The target is a phasin domain-containing protein from Methylobacterium.

Target sequence: MTFQPFDKIPAFDKIPAFDKSGFDSAMKSVSLVARTNQTVGTEMADFTKQSFEHGTATMKKLSEAKTPQSAMEIQAEFMKASYERMVAQAKLVGGLYAELAKEIGKPLEGLTKIKLPATN

Starting minibinder sequence: SFFEPLYPFVALPLRGERILRSLLRFLRRAGGGKSPEAREVIRELERAIRSNRRALRIIAEVLA

This is the structural model for those sequences.
Amino acid sequence: MTFQPFDKIPAFDKIPAFDKSGFDSAMKSVSLVARTNQTVGTEMADFTKQSFEHGTATMKKLSEAKTPQSAMEIQAEFMKASYERMVAQAKLVGGLYAELAKEIGKPLEGLTKIKLPATN
Amino acid sequence: SFFEPLYPFVALPLRGERILRSLLRFLRRAGGGKSPEAREVIRELERAIRSNRRALRIIAEVLA
């Protein structure tokens, strides 16, 4: 149990009178969080699996290398490909969270009227 | 060492599952069965939790 602020609302059933518009906005925000985390989880599992397979294949190539030059080339190719895959994954996941943050701002405005600062 | 750069990305599904379970517990306690919108979101949370658990199993098997 690690997200404790939500664990401190056992008496919430005594505060049911939320505005329906604010309730609908909260439900949309929770739905977006669920979908985004599901997608990120799937992407990270796929990335981890692919990275392991890539590393394992590279270790096999290294064990079969006949010369120091060949081993160095294999290692350099692995490092370049790994870097490119890491950058691509960071962009993908970062984009998913950036989109979530943008979309959450819209529904949460219905939860609190003080959420609306100056228009700038 | 081939796999050390992966560790920061592995933590994301763990954080995600904790958040989803907290939200699910909150909605269930808040009487989420009374609203069609809340019931649908509860189902989405349940699906997302199952999906994240599957992802975590895959990650654990790969890194074991």

All structures and effects on binding described here are a model's plausible estimates, and none was measured.

The first mutant, L20W+A30F, lowered computed binding. In the first helix of the starting binder, L20 had rested against target V33, A34 and N37, while A30 only grazed target F12. The mutant could not be placed reliably on the target. Either aromatic ring may have been too bulky for its site, and the starting sequence remained the working design.

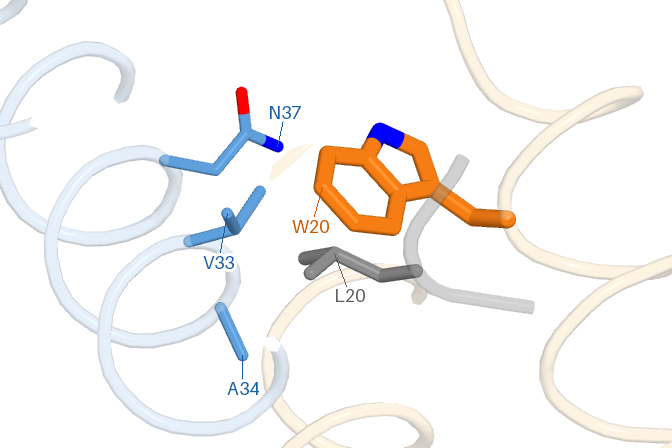
L20W beside target V33, A34 and N37, with the old side chain in gray, the new one in orange and target residues in blue. In every panel, a dashed line is a polar contact in that particular model; a bond that most other predictions lack is treated as absent in the text.

With L12I+I19L, also in the first helix, computed binding went up. Binder position 12 exchanged target V40 and M44 for V93 and Y97, and L19 settled against target V33, which the isoleucine had hardly reached. Binder P13 lost its contact with target G41. Both mutations kept size and hydrophobicity while moving a branch point, so the gain probably came from shape, although neither could be credited alone. This mutant became the working design.

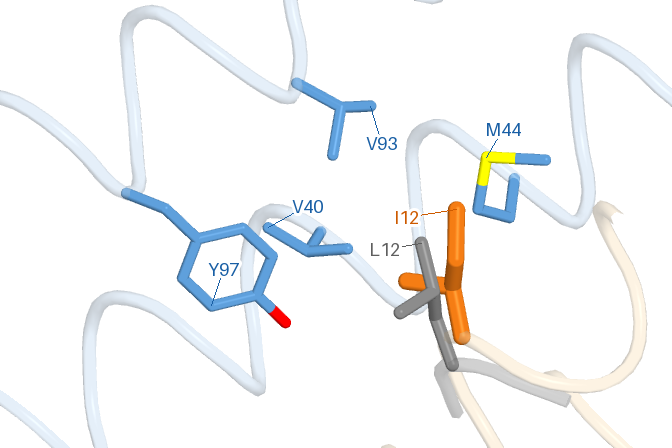
L12I with target V40, M44, V93 and Y97.

L6F brought computed binding down. Near the beginning of the first helix, the binder's leucine had touched both F47 and S51 of the target, whereas phenylalanine kept only F47. A flat, rigid ring apparently fitted this site less well than a branched aliphatic chain, even with an aromatic neighbor available. Leucine was retained.

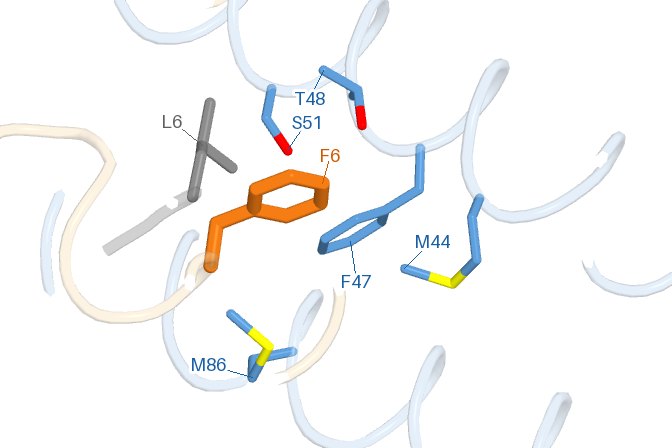
L6F among target M44, F47, T48, S51 and M86.

Computed binding stayed about level with L20V+N52Q+A55N. The shorter binder V20 kept target A34 but lost V33 and N37. In the second helix, Q52 reached target N37, and N55 added a contact with target A45 and a hydrogen bond to T42 while staying on G41. Binder S51 also gained a hydrogen bond to target Q38, and binder A48 lost target A34. The new polar contacts may have offset the lost packing, or merely repaid the cost of shedding water. The working design was unchanged.

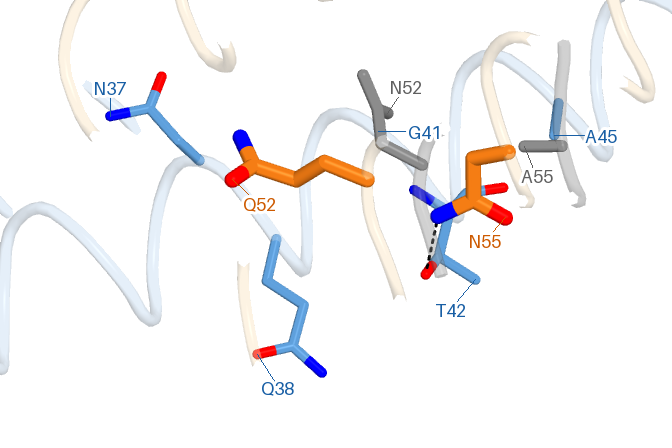
A55N and N52Q with target N37, Q38, G41, T42 and A45.

F2D+L6K reduced computed binding. F2, in the binder's N-terminal loop, had lain across target G55, T58, M59 and F78, and L6 against F47 and S51. Neither charged replacement held a steady contact, and the neighboring binder residues F3 and P5 came away from target F52 and M86. This largely nonpolar surface presumably offered little to compensate for burying a charge. The mutant was dropped.

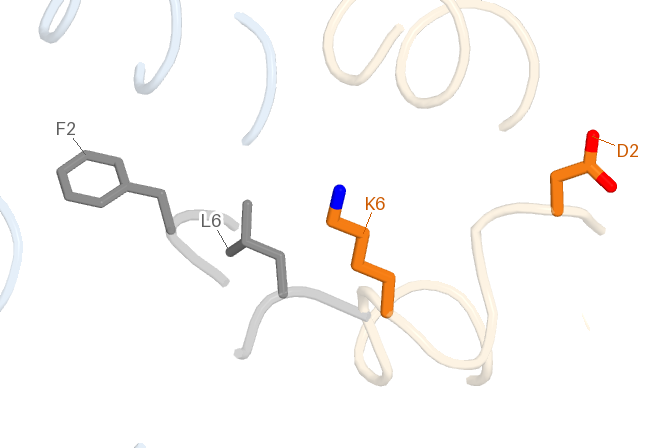
F2D and L6K, with the old binder laid onto the new pose and no target residue close enough to be drawn.

For F3W+E44Y+I59N, computed binding fell sharply. In the binder's loop, F3 had touched target F52. In its second helix, E44 had formed a hydrogen bond with target S31 and a salt bridge with R35, and I59 had covered target M44, A45 and T48. Tyrosine could not supply the glutamate's charge, and asparagine made a hydrophobic contact polar. With no dependable pose, the loss could not be divided among the three mutations, and none was kept.

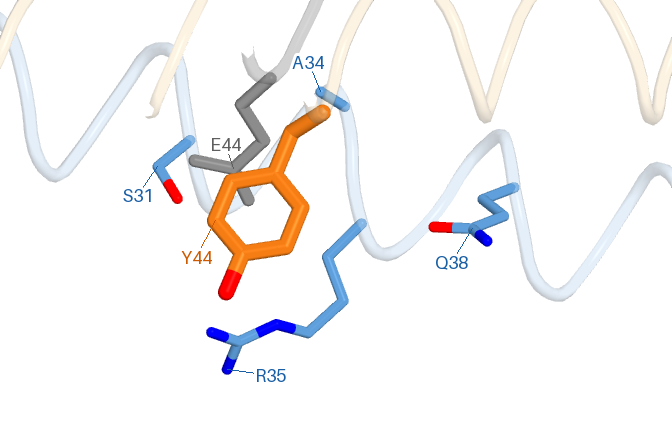
E44Y with target S31, A34, R35 and Q38.

F9Y+I59L sent computed binding far down. Binder F9, in the first helix, had sat against target M44 and M86, and I59 also touched that M44. A hydroxyl may have been unwelcome between the methionines, or leucine's different branching may have spoiled the fit at position 59. The model found no reliable arrangement that would distinguish these explanations, and the pair was discarded.

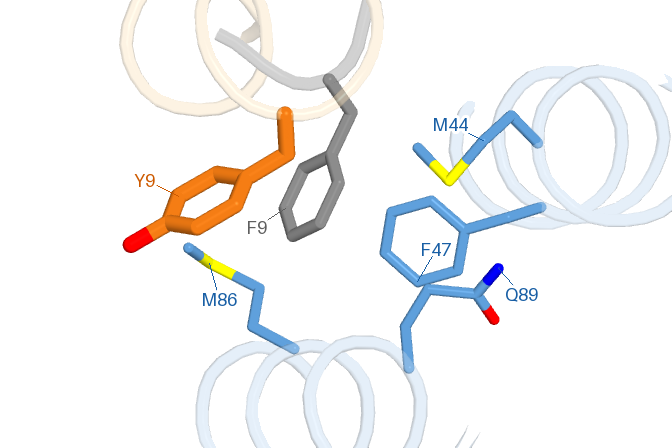
F9Y with target M44, F47, M86 and Q89.

A large drop in computed binding followed F2W+E44Y, and the working design stood. The mutant, whose placement was uncertain, enlarged the binder ring lying on target G55, T58, M59 and F78 and again removed the salt bridge to target R35. The recurrence of E44Y in a steep loss cast suspicion on it, without clearing the tryptophan.

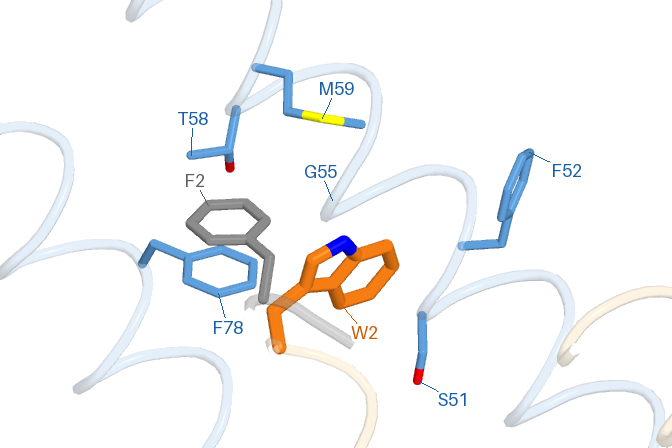
F2W with target S51, F52, G55, T58, M59 and F78.

G16I+S35D+I58E cut computed binding heavily. Binder G16, in the first helix, had only brushed target N37, as had S35, in the connecting loop, target F23. I58, in the second helix, had leaned on target A45 and K49. Glutamate might in principle have paired with that lysine, but no credible pose emerged. Crowding at position 16 and lost hydrophobic contact at 58 were both possible causes. All three mutations were set aside.

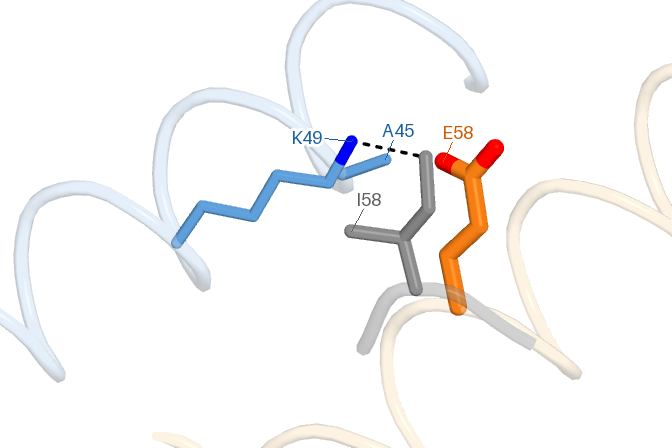
I58E beside target A45 and K49.

Computed binding also dropped steeply with G16N+L19A+A38E, which was not carried forward. Alanine shortened the binder side chain that had met target V33, asparagine added bulk near target N37, and glutamate put a charge in the second helix where A38 had skimmed target F23 and M27. Any of these could have disturbed the packing, but the predicted complex was too uncertain to show which.

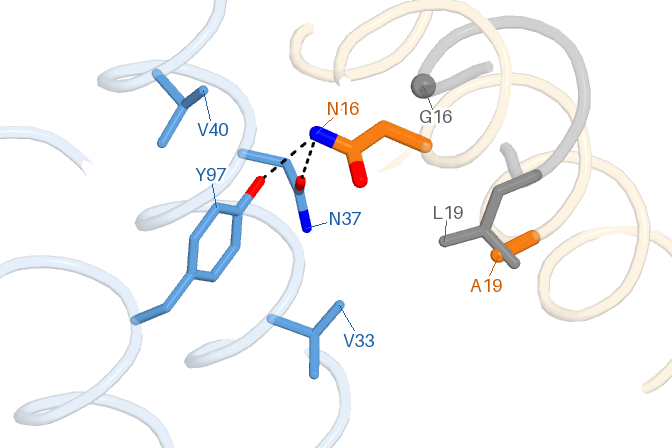
G16N and L19A with target V33, N37, V40 and Y97.

E44G+A55V produced a large fall in computed binding and left no trustworthy pose. Glycine removed the binder's polar links to target S31 and R35 and may have loosened the second helix. Valine, also a poorer helix former than alanine, put a branched side chain against target G41. Since asparagine had been accommodated at position 55 in an earlier combination, size alone seemed an unlikely explanation. Neither mutation was adopted.

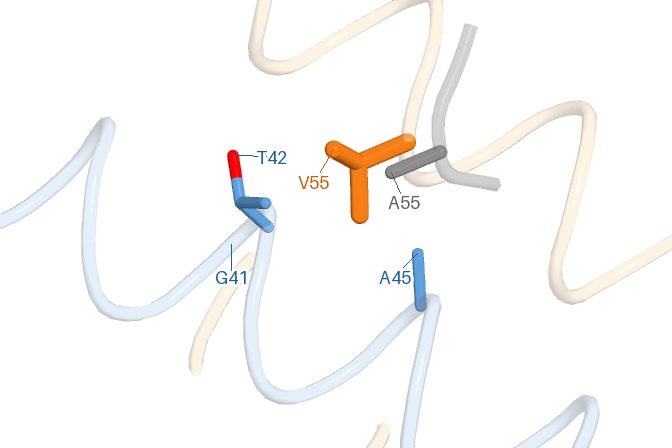
A55V with target G41, T42 and A45.

L20M+F26Y raised computed binding and became the working design. Binder M20 kept only target N37 of the leucine's three partners. At position 26, later in the first helix, neither ring made a steady target contact, and binder F2 lost target M59. These contacts did not explain the gain.

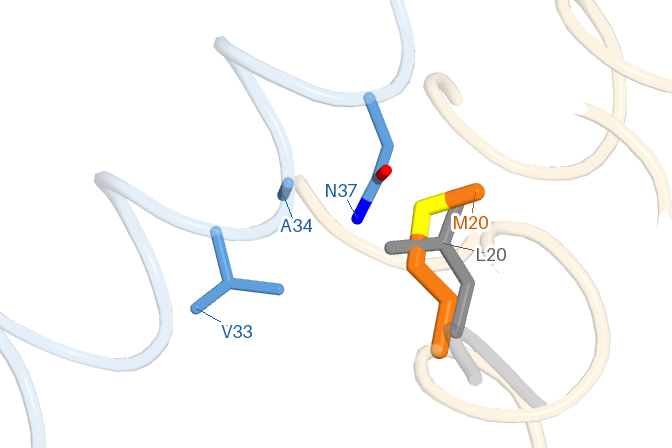
L20M with target V33, A34 and N37.

Under G16Y+I58S, computed binding went down a long way. A large ring replaced the binder's glycine near target N37, and serine removed most of the side chain that had lain on target A45 and K49. No pose was well supported. The result fitted either limited room at position 16 or a need for hydrophobic bulk at 58, and the working design was kept.

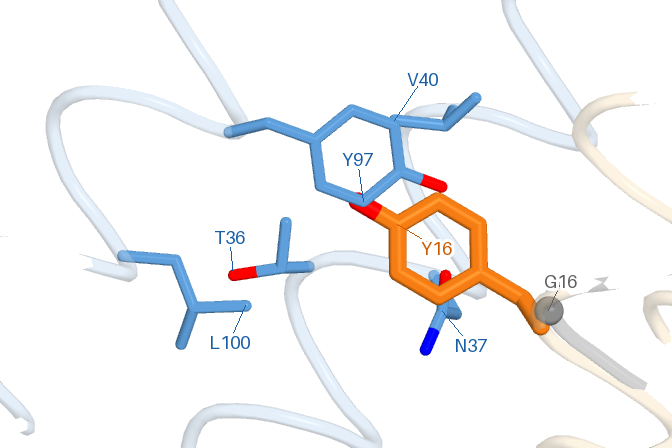
G16Y with target T36, N37, V40, Y97 and L100, the mutant laid onto the earlier design's pose.

M20L+L23M+L27V moved computed binding up. In the binder's first helix, the restored L20 still touched target N37. M23 kept target V30 and V33 and also reached F12, while V27 added target V30 to its contact with M27. The whole pose shifted: binder F2 gained target T58, M59 and L62, while binder I12 lost target Y97 and binder I59 lost M44 and A45. A flexible methionine one turn from a compact valine may have seated the helix better, though the individual contributions were not separated. All three mutations entered the working design.

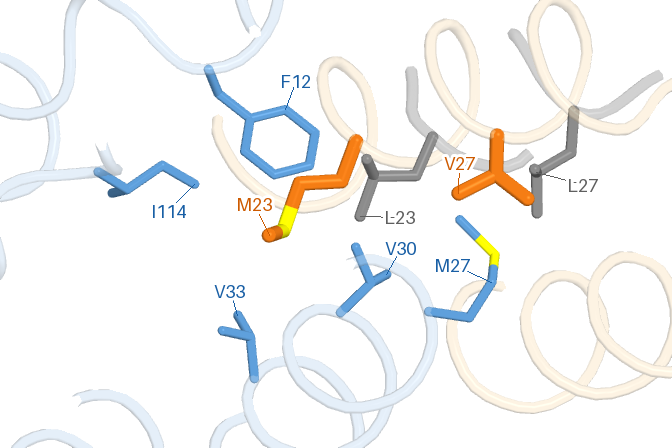
L23M and L27V with target F12, M27, V30, V33 and I114.

G31N alone drove computed binding sharply down and was rejected. The glycine, in the loop between the binder's helices, had made only glancing contact with target F23, and asparagine found no steady partner. Binder L20 regained target A34, but binder F2 lost target L62, I12 lost M44, and N52 lost a hydrogen bond to the backbone of target N37. These distant effects suggested that glycine's backbone freedom helped the turn position both helices.

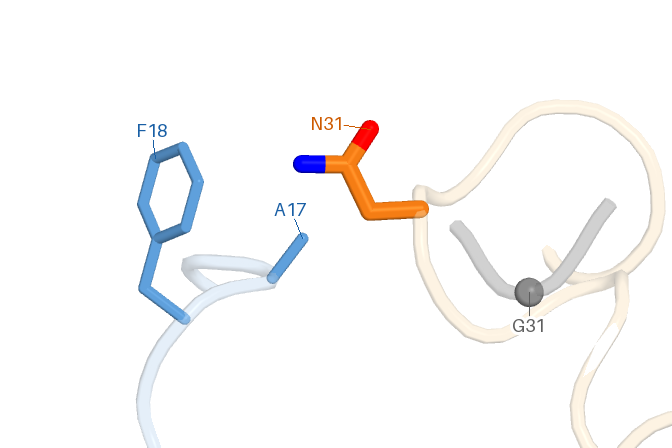
G31N with target A17 and F18, the old binder laid onto the new pose.

With G16A, computed binding rose, and the mutation was kept. Like glycine, the binder's alanine only grazed target F6 and N37. The contacts changed elsewhere: binder L6 gained target T48 and F9 gained A90 and I114, while binder F3 lost target G55 and I12 lost M44. Alanine favors a helix more than glycine does and probably steadied the first helix without crowding it. Mutants carrying isoleucine, asparagine or tyrosine here had all fared much worse, though each included other mutations.

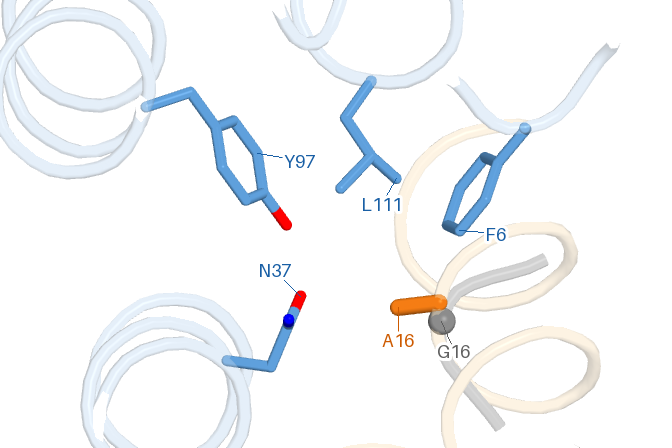
G16A with target F6, N37, Y97 and L111.

The best design overall combined L12I, G16A, I19L, L23M, F26Y and L27V. Its computed binding was far above that of the starting binder, and its interface was predicted with confidence.

Final sequence: SFFEPLYPFVAIPLRAERLLRSMLRYVRRAGGGKSPEAREVIRELERAIRSNRRALRIIAEVLA

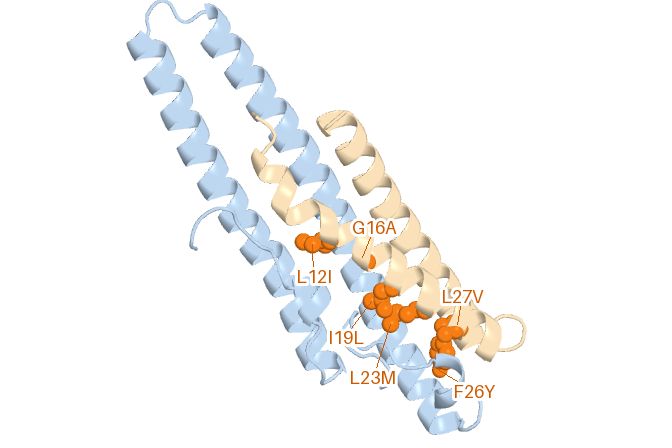
The final complex, with the target in pale blue, the binder in pale orange and side chains that differ from the start as orange spheres.

The predictions favored a binder that laid closely fitted hydrophobic side chains along the target's helices. At one end, binder F2, F3, L6 and F9 covered the surface containing target M44, F47, F52, M59, F78 and M86, with leucine preferred to phenylalanine at position 6. At the other, binder M23, V27, V41 and L45 gathered around target V30, and Y26 lay against target F12 and P16. The branched isomers I12 and L19 were favored as a pair. Along the second helix, the favored pattern was an acidic E44 facing target S31 and R35, polar S51 and N52 bonding to the target backbone, and aliphatic A55, I58, I59 and V62 following the target from G41 to F52.

Single mutations supported alanine at binder position 16 and glycine at 31, probably for their effects on the backbone. On the less certain evidence of combined mutations, the predictions argued against charges at binder positions 2 and 6, larger rings at 2, 3, 9 and 20, anything bigger than alanine at 16, polar residues at 58 and 59, and loss of the glutamate at 44.